# Substitutions in a minibinder against peroxynitrite isomerase

The target is peroxynitrite isomerase from Kineosporiaceae.

Target sequence: MPLAWLIGRWEGAGVVGYPTIESANFGQEVEFRHDGRPFLHYRSQAWELDGAGNRVRPLASETGFWRPGENGDLEVLLTHPTGYVEIYVGSVEGPRVNLHTDMVARTPTAKEYTAAQRMYGLVESDLMWVMDMAAVGQPMQSHASAQLKRVE

Starting binder: DENLSKEELLKILKEEAKKNPKAKYYYIQIAIFLSSFPDIEDILTADEIYELIQAAIEAAKGDEEARKNFRKLFNKYKKKVLEKI

In silico complex, binder last:
């Protein structure tokens, strides 16, 4: 299982921003589960933090499946309460994942969202990730990042 | 002065990330990139790695042109690394 290093629960914090929104700190919980089948069940929950680090409100969630293929190929299927379904394609090599959207589908009421790129990695045993996004008339640019410690 | 090592530059960016949420994004992006490609020093020269980290430090200060410059350099060097693996 090339994704075995992801299995477990991770907690930490990150920053989100975009030209159309005010930057904010968020807390995040991430879980990857494996039940013996050739994929991981993934879920993520975030919440906005105030200046003292208290949870203010739910910010974002996503859930889906990480599907490793042969030769380091990787597919990720995600659903979002904000009205999006994404297919990512990319690769895994050691403790490193690179993904880009192959398709973004959205409901009629969802805001414009065109494409995204993500990178995940282990750095000194912490799970770190970054996401770039092209949405709401903006070109691909930095959107979010986080650093998470393993808690399980 | 001008000959700070890549390790010293990374430490500067890491310390800035503790104080500045905008800098945290750039630190995380660099940290993943440099840590996740074990052969990166065989693909990128020391000068290219130094340039990328220095651009991240400048981008972390918040200037829009510095952010655009970092994005261009990062995509360039990421493409170079991925094409060689």

All structures and changes in binding described here come from computational prediction, and none is measured at the bench.

## Binder helices 2 and 4

Round 1 makes S36W+R71H, in binder helices 2 and 4 respectively. The starting binder has no reliable placement on the target, so neither old residue has assignable contacts. Once the pair is introduced, the binder is predicted to be neither tighter nor weaker. Its placement stays uncertain, leaving no contacts to interpret. The starting design remains the reference, the best design so far, on which each round builds.

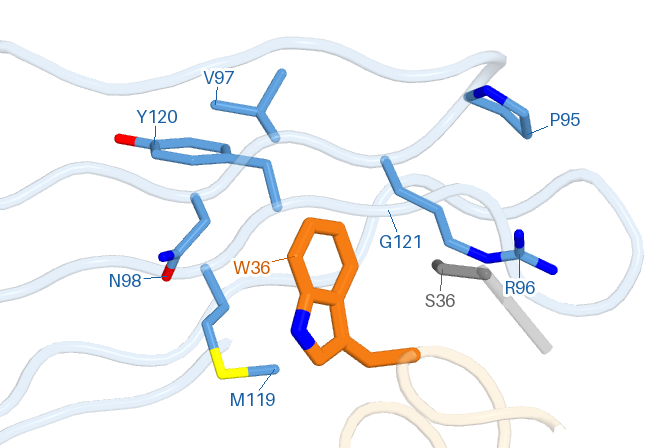
S36W near target R96, N98 and M119, with the old side chain in gray, the new one in orange and target residues in blue. The close-ups each come from a single predicted structure, whose polar contacts are dashed; some don't hold up in repeat predictions, and the text doesn't count them.

Round 2 makes K24F in helix 2, where the lysine likewise has no defined partners. The binder bearing K24F is predicted to stick to the target far better than the reference. It now takes a definite position, with F24 against target G14, V15, S145 and A146. These small strand residues probably offer a shallow surface that suits a flat, nonpolar ring better than a flexible, charged chain. K24F is carried forward.

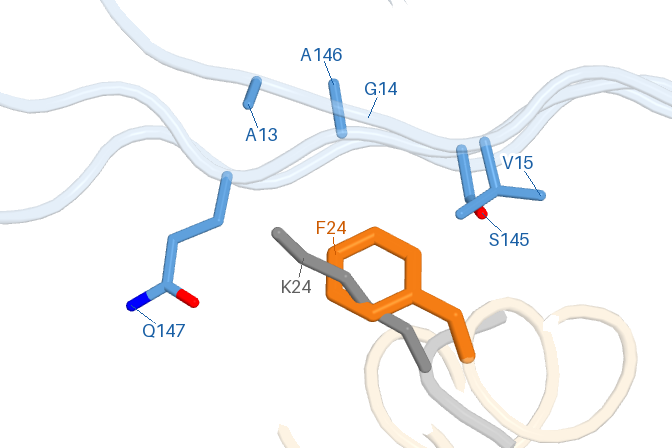
K24F with target G14, V15, S145 and A146.

Round 3 makes Q29K, at a helix 2 glutamine that only grazes target M119 and V130. If the binder takes on Q29K, its engagement with the target is expected to be enhanced. K29 keeps both light contacts and just reaches target D132. Attraction between the opposite charges may explain the gain, although no salt bridge is modelled. Q29K joins the reference.

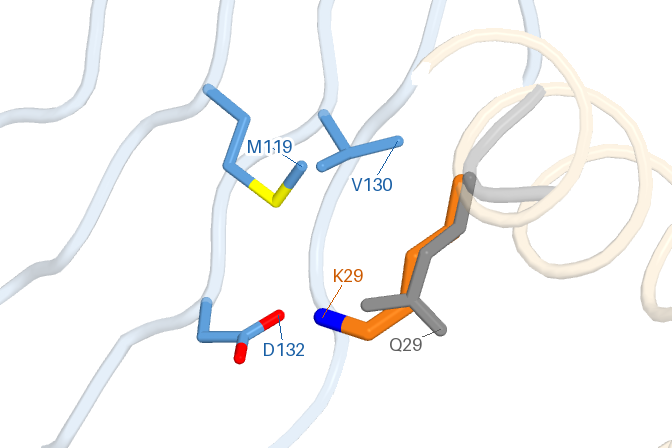
Q29K with target M119, V130 and D132.

Round 4 makes I32A in helix 2, where the isoleucine rests on target M119, Y120, G121, M128 and W129. The change seems to hurt predicted binding badly, and the binder can no longer be placed reliably. Alanine's lone methyl group presumably leaves this largely hydrophobic patch unfilled. I32 stays.

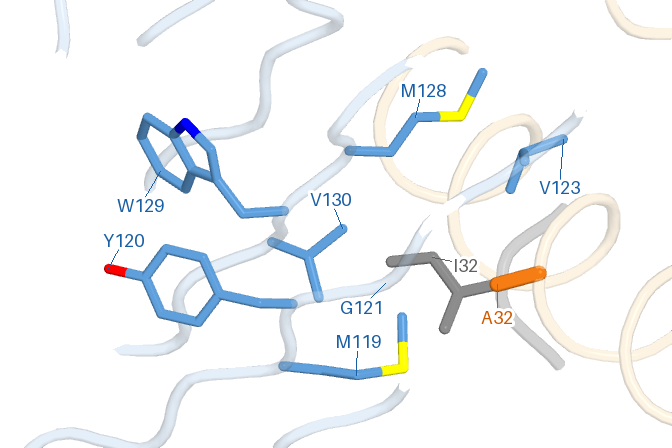
I32A with target M119, Y120, G121, M128 and W129.

## The aromatic pair and the charged margins

Round 5 makes F24K+Y25F in helix 2. Binder F24 covers target G14, V15, S145 and A146. Its neighbor Y25 lies against target V130, S142 and S145, with a hydrogen bond to D132 and a backbone hydrogen bond to S145. Once both substitutions are introduced, the binder becomes much weaker in the prediction. K24 only brushes target A13, V15 and S145, while F25 keeps the ring contacts and adds A144 but loses both hydrogen bonds. Round 2 suggests that losing F24 is costly, and removing the tyrosine hydroxyl may add to the cost. Neither substitution is kept.

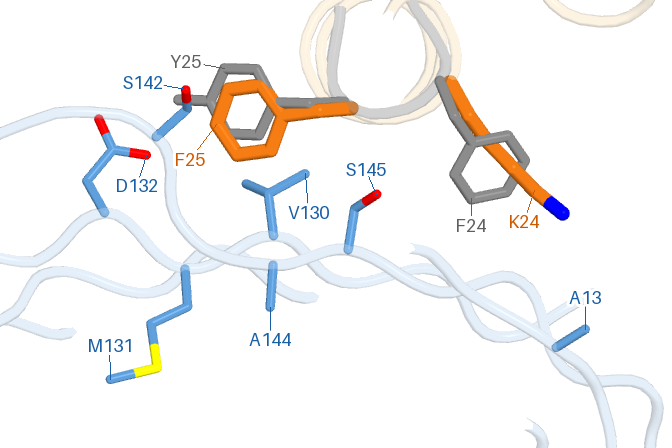
F24K+Y25F with target A13, V130, D132, S142 and S145.

Round 6 makes E7F+Y25Q. Binder E7, in helix 1, sits near the like-charged target E124, and Y25 holds its place by target V130 and D132. The binder bearing this pair is computed to stick far worse than the reference. F7 meets target E124, while Q25 touches and hydrogen-bonds to target S142 alone. Loss of the tyrosine's broad ring contact and its bond to D132 is a plausible cause, but E7F is not tested separately. The pair is dropped.

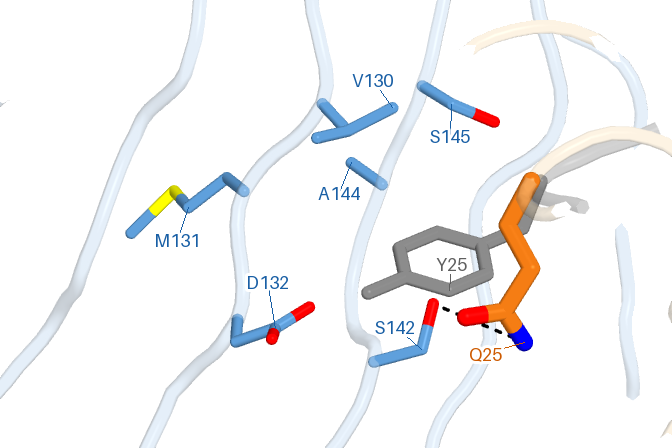
Y25Q with target V130, D132, S142 and S145.

Round 7 makes S36E at the end of helix 2, where the serine touches target R96 and hydrogen-bonds to it. If the binder takes on S36E, its predicted engagement will likely be preserved. E36 forms a salt bridge with R96 but also approaches target E93, so attraction and repulsion may roughly cancel. The reference keeps S36.

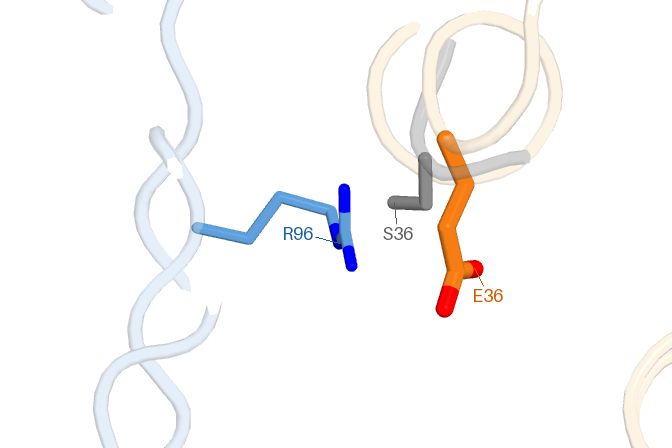
S36E beside target R96.

Round 8 makes F24E+K29H, replacing the ring over target G14, V15, S145 and A146 and the lysine that skims target M119, V130 and D132. The change seems to hurt modelled binding severely. E24 holds on to target V15 and hydrogen-bonds to Q147 but gives up the rest of the patch. H29 settles against target M119 and no longer reaches D132. A carboxylate is probably a poor replacement for the ring, and the lost positive charge may also matter. Both are discarded.

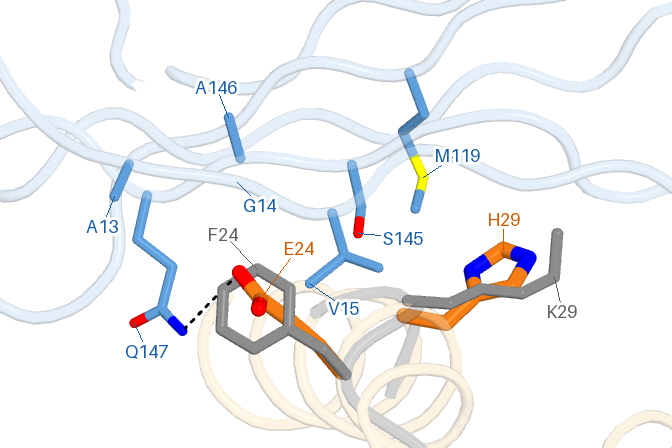
F24E+K29H with target V15, M119, S145 and Q147.

## The hydrophobic center and its periphery

Round 9 makes I32L, at the isoleucine lying on target M119, Y120, G121, M128 and W129. Once I32L is introduced, the computed binding becomes neither tighter nor weaker. L32 covers much the same patch, trading target Y120 for V130 and adding a backbone hydrogen bond to R96. Binder S35 also gains a hydrogen bond to that arginine. Set beside the alanine result, this suggests that nonpolar bulk matters more here than exact branching. The reference is unchanged.

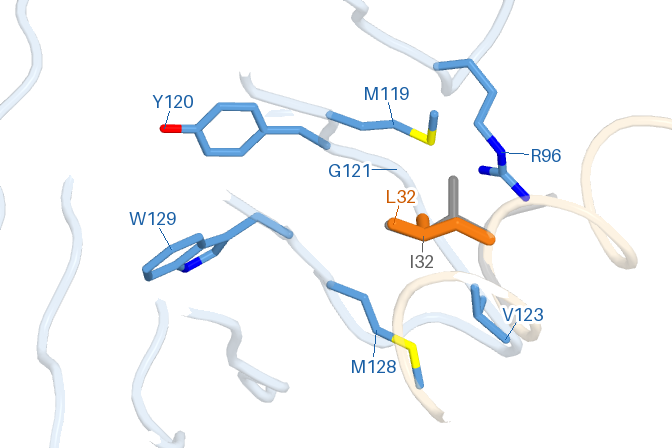
I32L with target R96, M119, G121, M128 and W129.

Round 10 makes E7V, removing the binder's negative charge near target E124. The binder bearing E7V is predicted to stick about as well as the reference. V7 has no consistent contact with the target. Any repulsion between the two glutamates appears to cost little, and E7 stays.

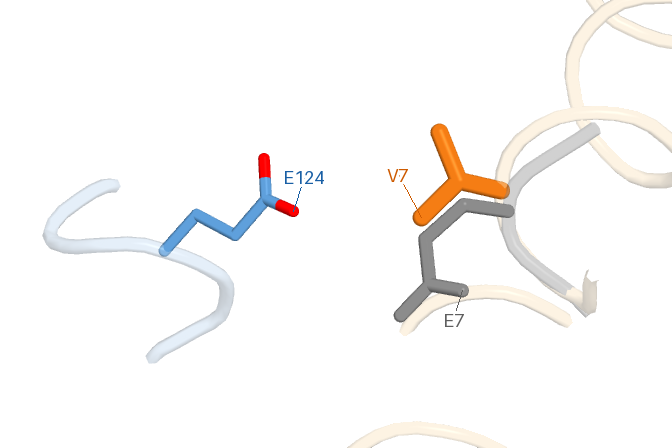
E7V beside target E124.

Round 11 makes E7Y, replacing the same glutamate near target E124 with an aromatic residue. With E7Y, engagement is expected to be preserved. Y7 does lean on E124, but the contact is probably too peripheral to matter. The substitution is not adopted.

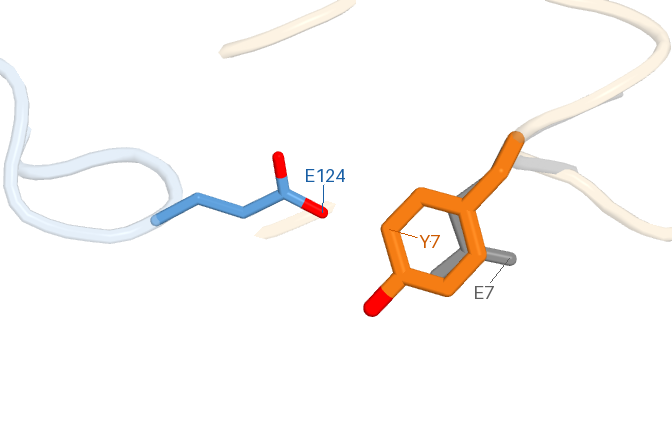
E7Y beside target E124.

Round 12 makes F24W+I28K. Binder F24 occupies the patch around target G14 and V15, and I28, a helical turn along, nestles against target M128, W129, V130, S145 and A146. The change seems to do great harm to predicted binding. No dependable placement remains, so new contacts cannot be read. A charge at the largely nonpolar site of I28 could be responsible, as could an oversized ring at position 24. The reference keeps both of its residues.

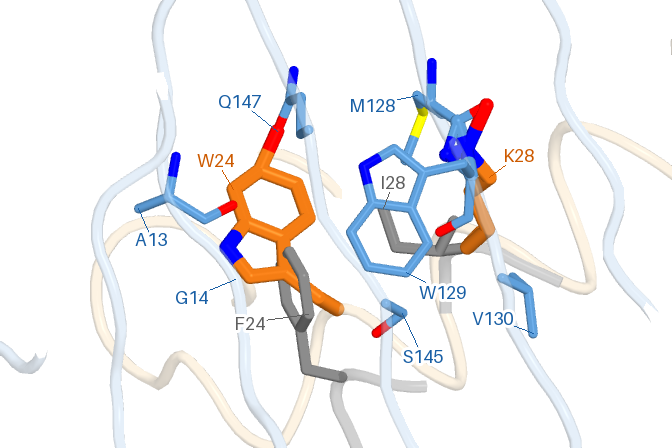
F24W+I28K with target G14, M128, W129, V130 and S145.

Round 13 makes R67L in helix 4, where the arginine hydrogen-bonds to target Q141. Once R67L is introduced, predicted affinity stays about the same. L67 finds no lasting partner on the target, which suggests that the hydrogen bond contributes little. The reference retains R67.

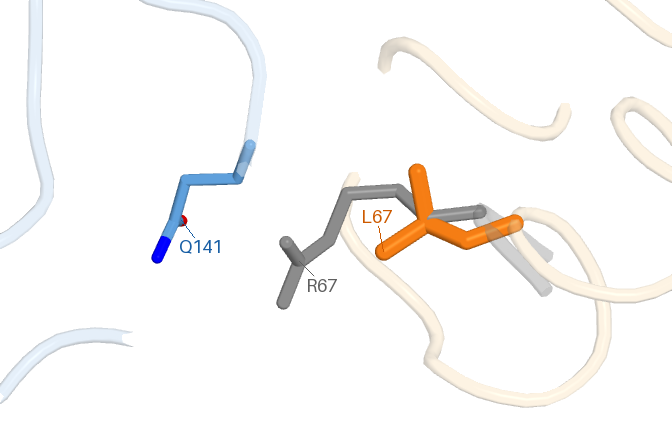
R67L beside target Q141.

Round 14 makes F24K+Y27F. Binder F24 lies over target G14, V15, S145 and A146, whereas Y27, also in helix 2, only skims target M128 and Q147. The binder bearing the pair is modelled to stick worse than the reference. K24 makes faint contact with target V15 and S145, and F27 has no consistent partner. Elsewhere, binder L10 gains contact with target V123 and E124, and binder K14 forms a salt bridge with E124, while binder P21 and I28 lose target V15 and W129 respectively. The gains apparently fail to offset the losses, among which the F24 ring is the likeliest to matter. The pair is set aside.

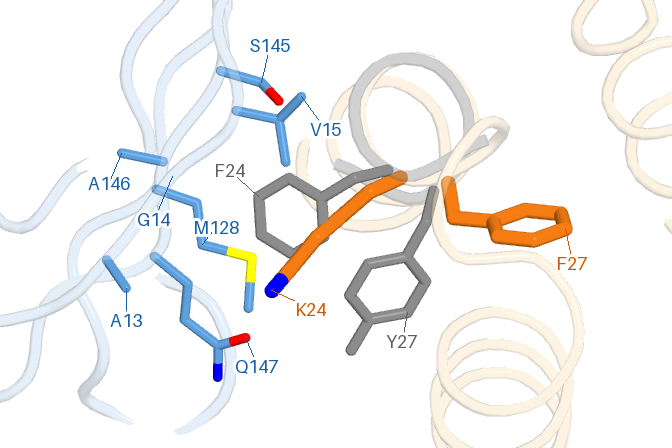
F24K+Y27F with target V15, M128, S145 and Q147.

Round 15 makes I28W, enlarging the residue seated against target M128, W129, V130, S145 and A146. If the binder takes on I28W, its engagement is predicted to be greatly impaired. Its position on the target becomes uncertain. Tryptophan is also hydrophobic, so the likely problem is size, with the indole holding helix 2 away from the strands. I28 stays.

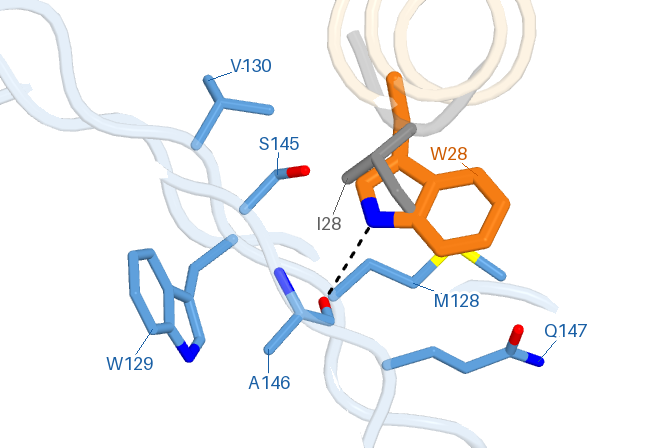
I28W with target M128, W129, V130, S145 and A146.

## The end of helix 2 near target R96

Round 16 makes I32M, returning to the isoleucine on target M119, Y120, G121, M128 and W129. The change seems to do little or nothing to predicted binding. M32 gives up target G121, reaches V123 and V130, and makes a backbone hydrogen bond to R96. Binder S35 gains a hydrogen bond to that arginine, while binder S36 loses its packing against it. Like leucine, methionine probably fills the space adequately without improving the fit. The reference keeps I32.

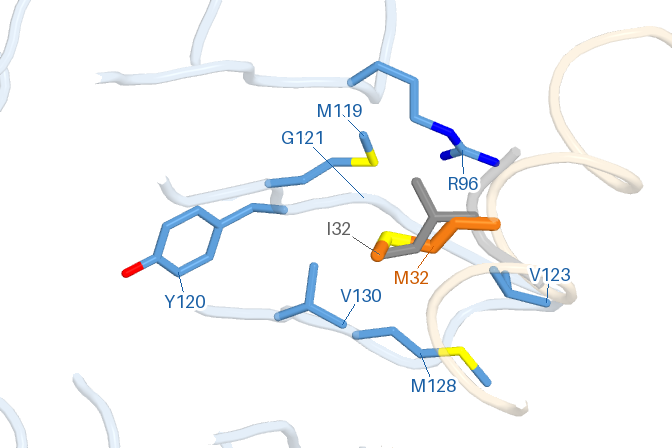
I32M with target R96, M119, V123, M128 and V130.

Round 17 makes S36T+I85Q. Binder S36 touches and hydrogen-bonds to target R96, while I85, at the binder's C terminus, has no persistent target contact. Once the pair is introduced, the binder is predicted to become tighter. T36 keeps the hydrogen bond to R96, adds a backbone one, and rests against target P95 as well as R96. Binder K29 also sits more firmly on target M119, and Q85 remains without a partner. The contacts point to threonine's extra methyl group as a likely contributor, but neither substitution is tested alone. Both are carried forward.

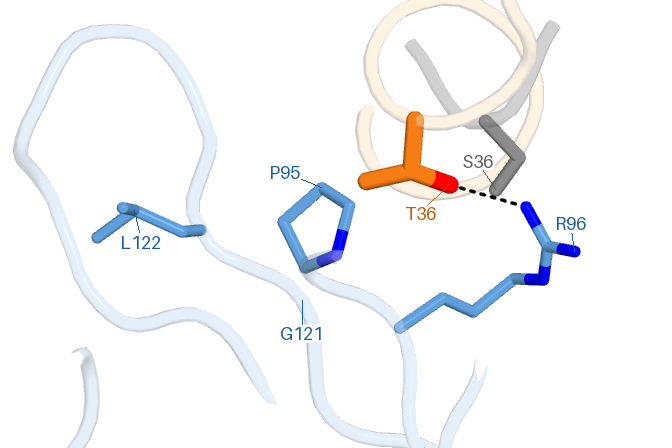
S36T with target P95, R96, G121 and L122.

## The whole interface

The best design is K24F+Q29K+S36T+I85Q. It is predicted to bind far better than the start, with a confidently modelled interface.

Final binder: DENLSKEELLKILKEEAKKNPKAFYYYIKIAIFLSTFPDIEDILTADEIYELIQAAIEAAKGDEEARKNFRKLFNKYKKKVLEKQ

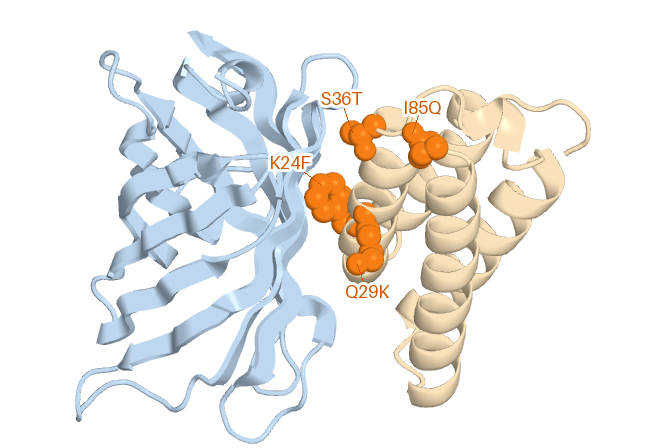
The final complex, with the target in pale blue, the binder in pale orange and side chains that differ from the start as orange spheres.

The predictions favor a binder that lays helix 2 across the target's strands, with positions 24, 25, 28 and 32 carrying the interface. They favor phenylalanine at 24 over the small residues around target G14 and A146, and isoleucine at 28 against target M128 to V130. Position 32 needs a sizeable nonpolar chain by target M119, and isoleucine, leucine and methionine serve about equally. Tyrosine at 25 supplies both ring contact and a hydrogen bond to target D132, though the evidence for it comes only from paired substitutions.

Around this core, the predictions favor lysine at 29 and, less certainly, threonine at 36 against the target's P95 and R96. The single substitutions at binder positions 7 and 67 make little difference. The clearest things to avoid are alanine at 32, tryptophan at 28 and a charged residue at 24. Lysine at 28 and loss of the tyrosine at 25 are also suspect, since each appears only in pairs with much weaker predicted binding.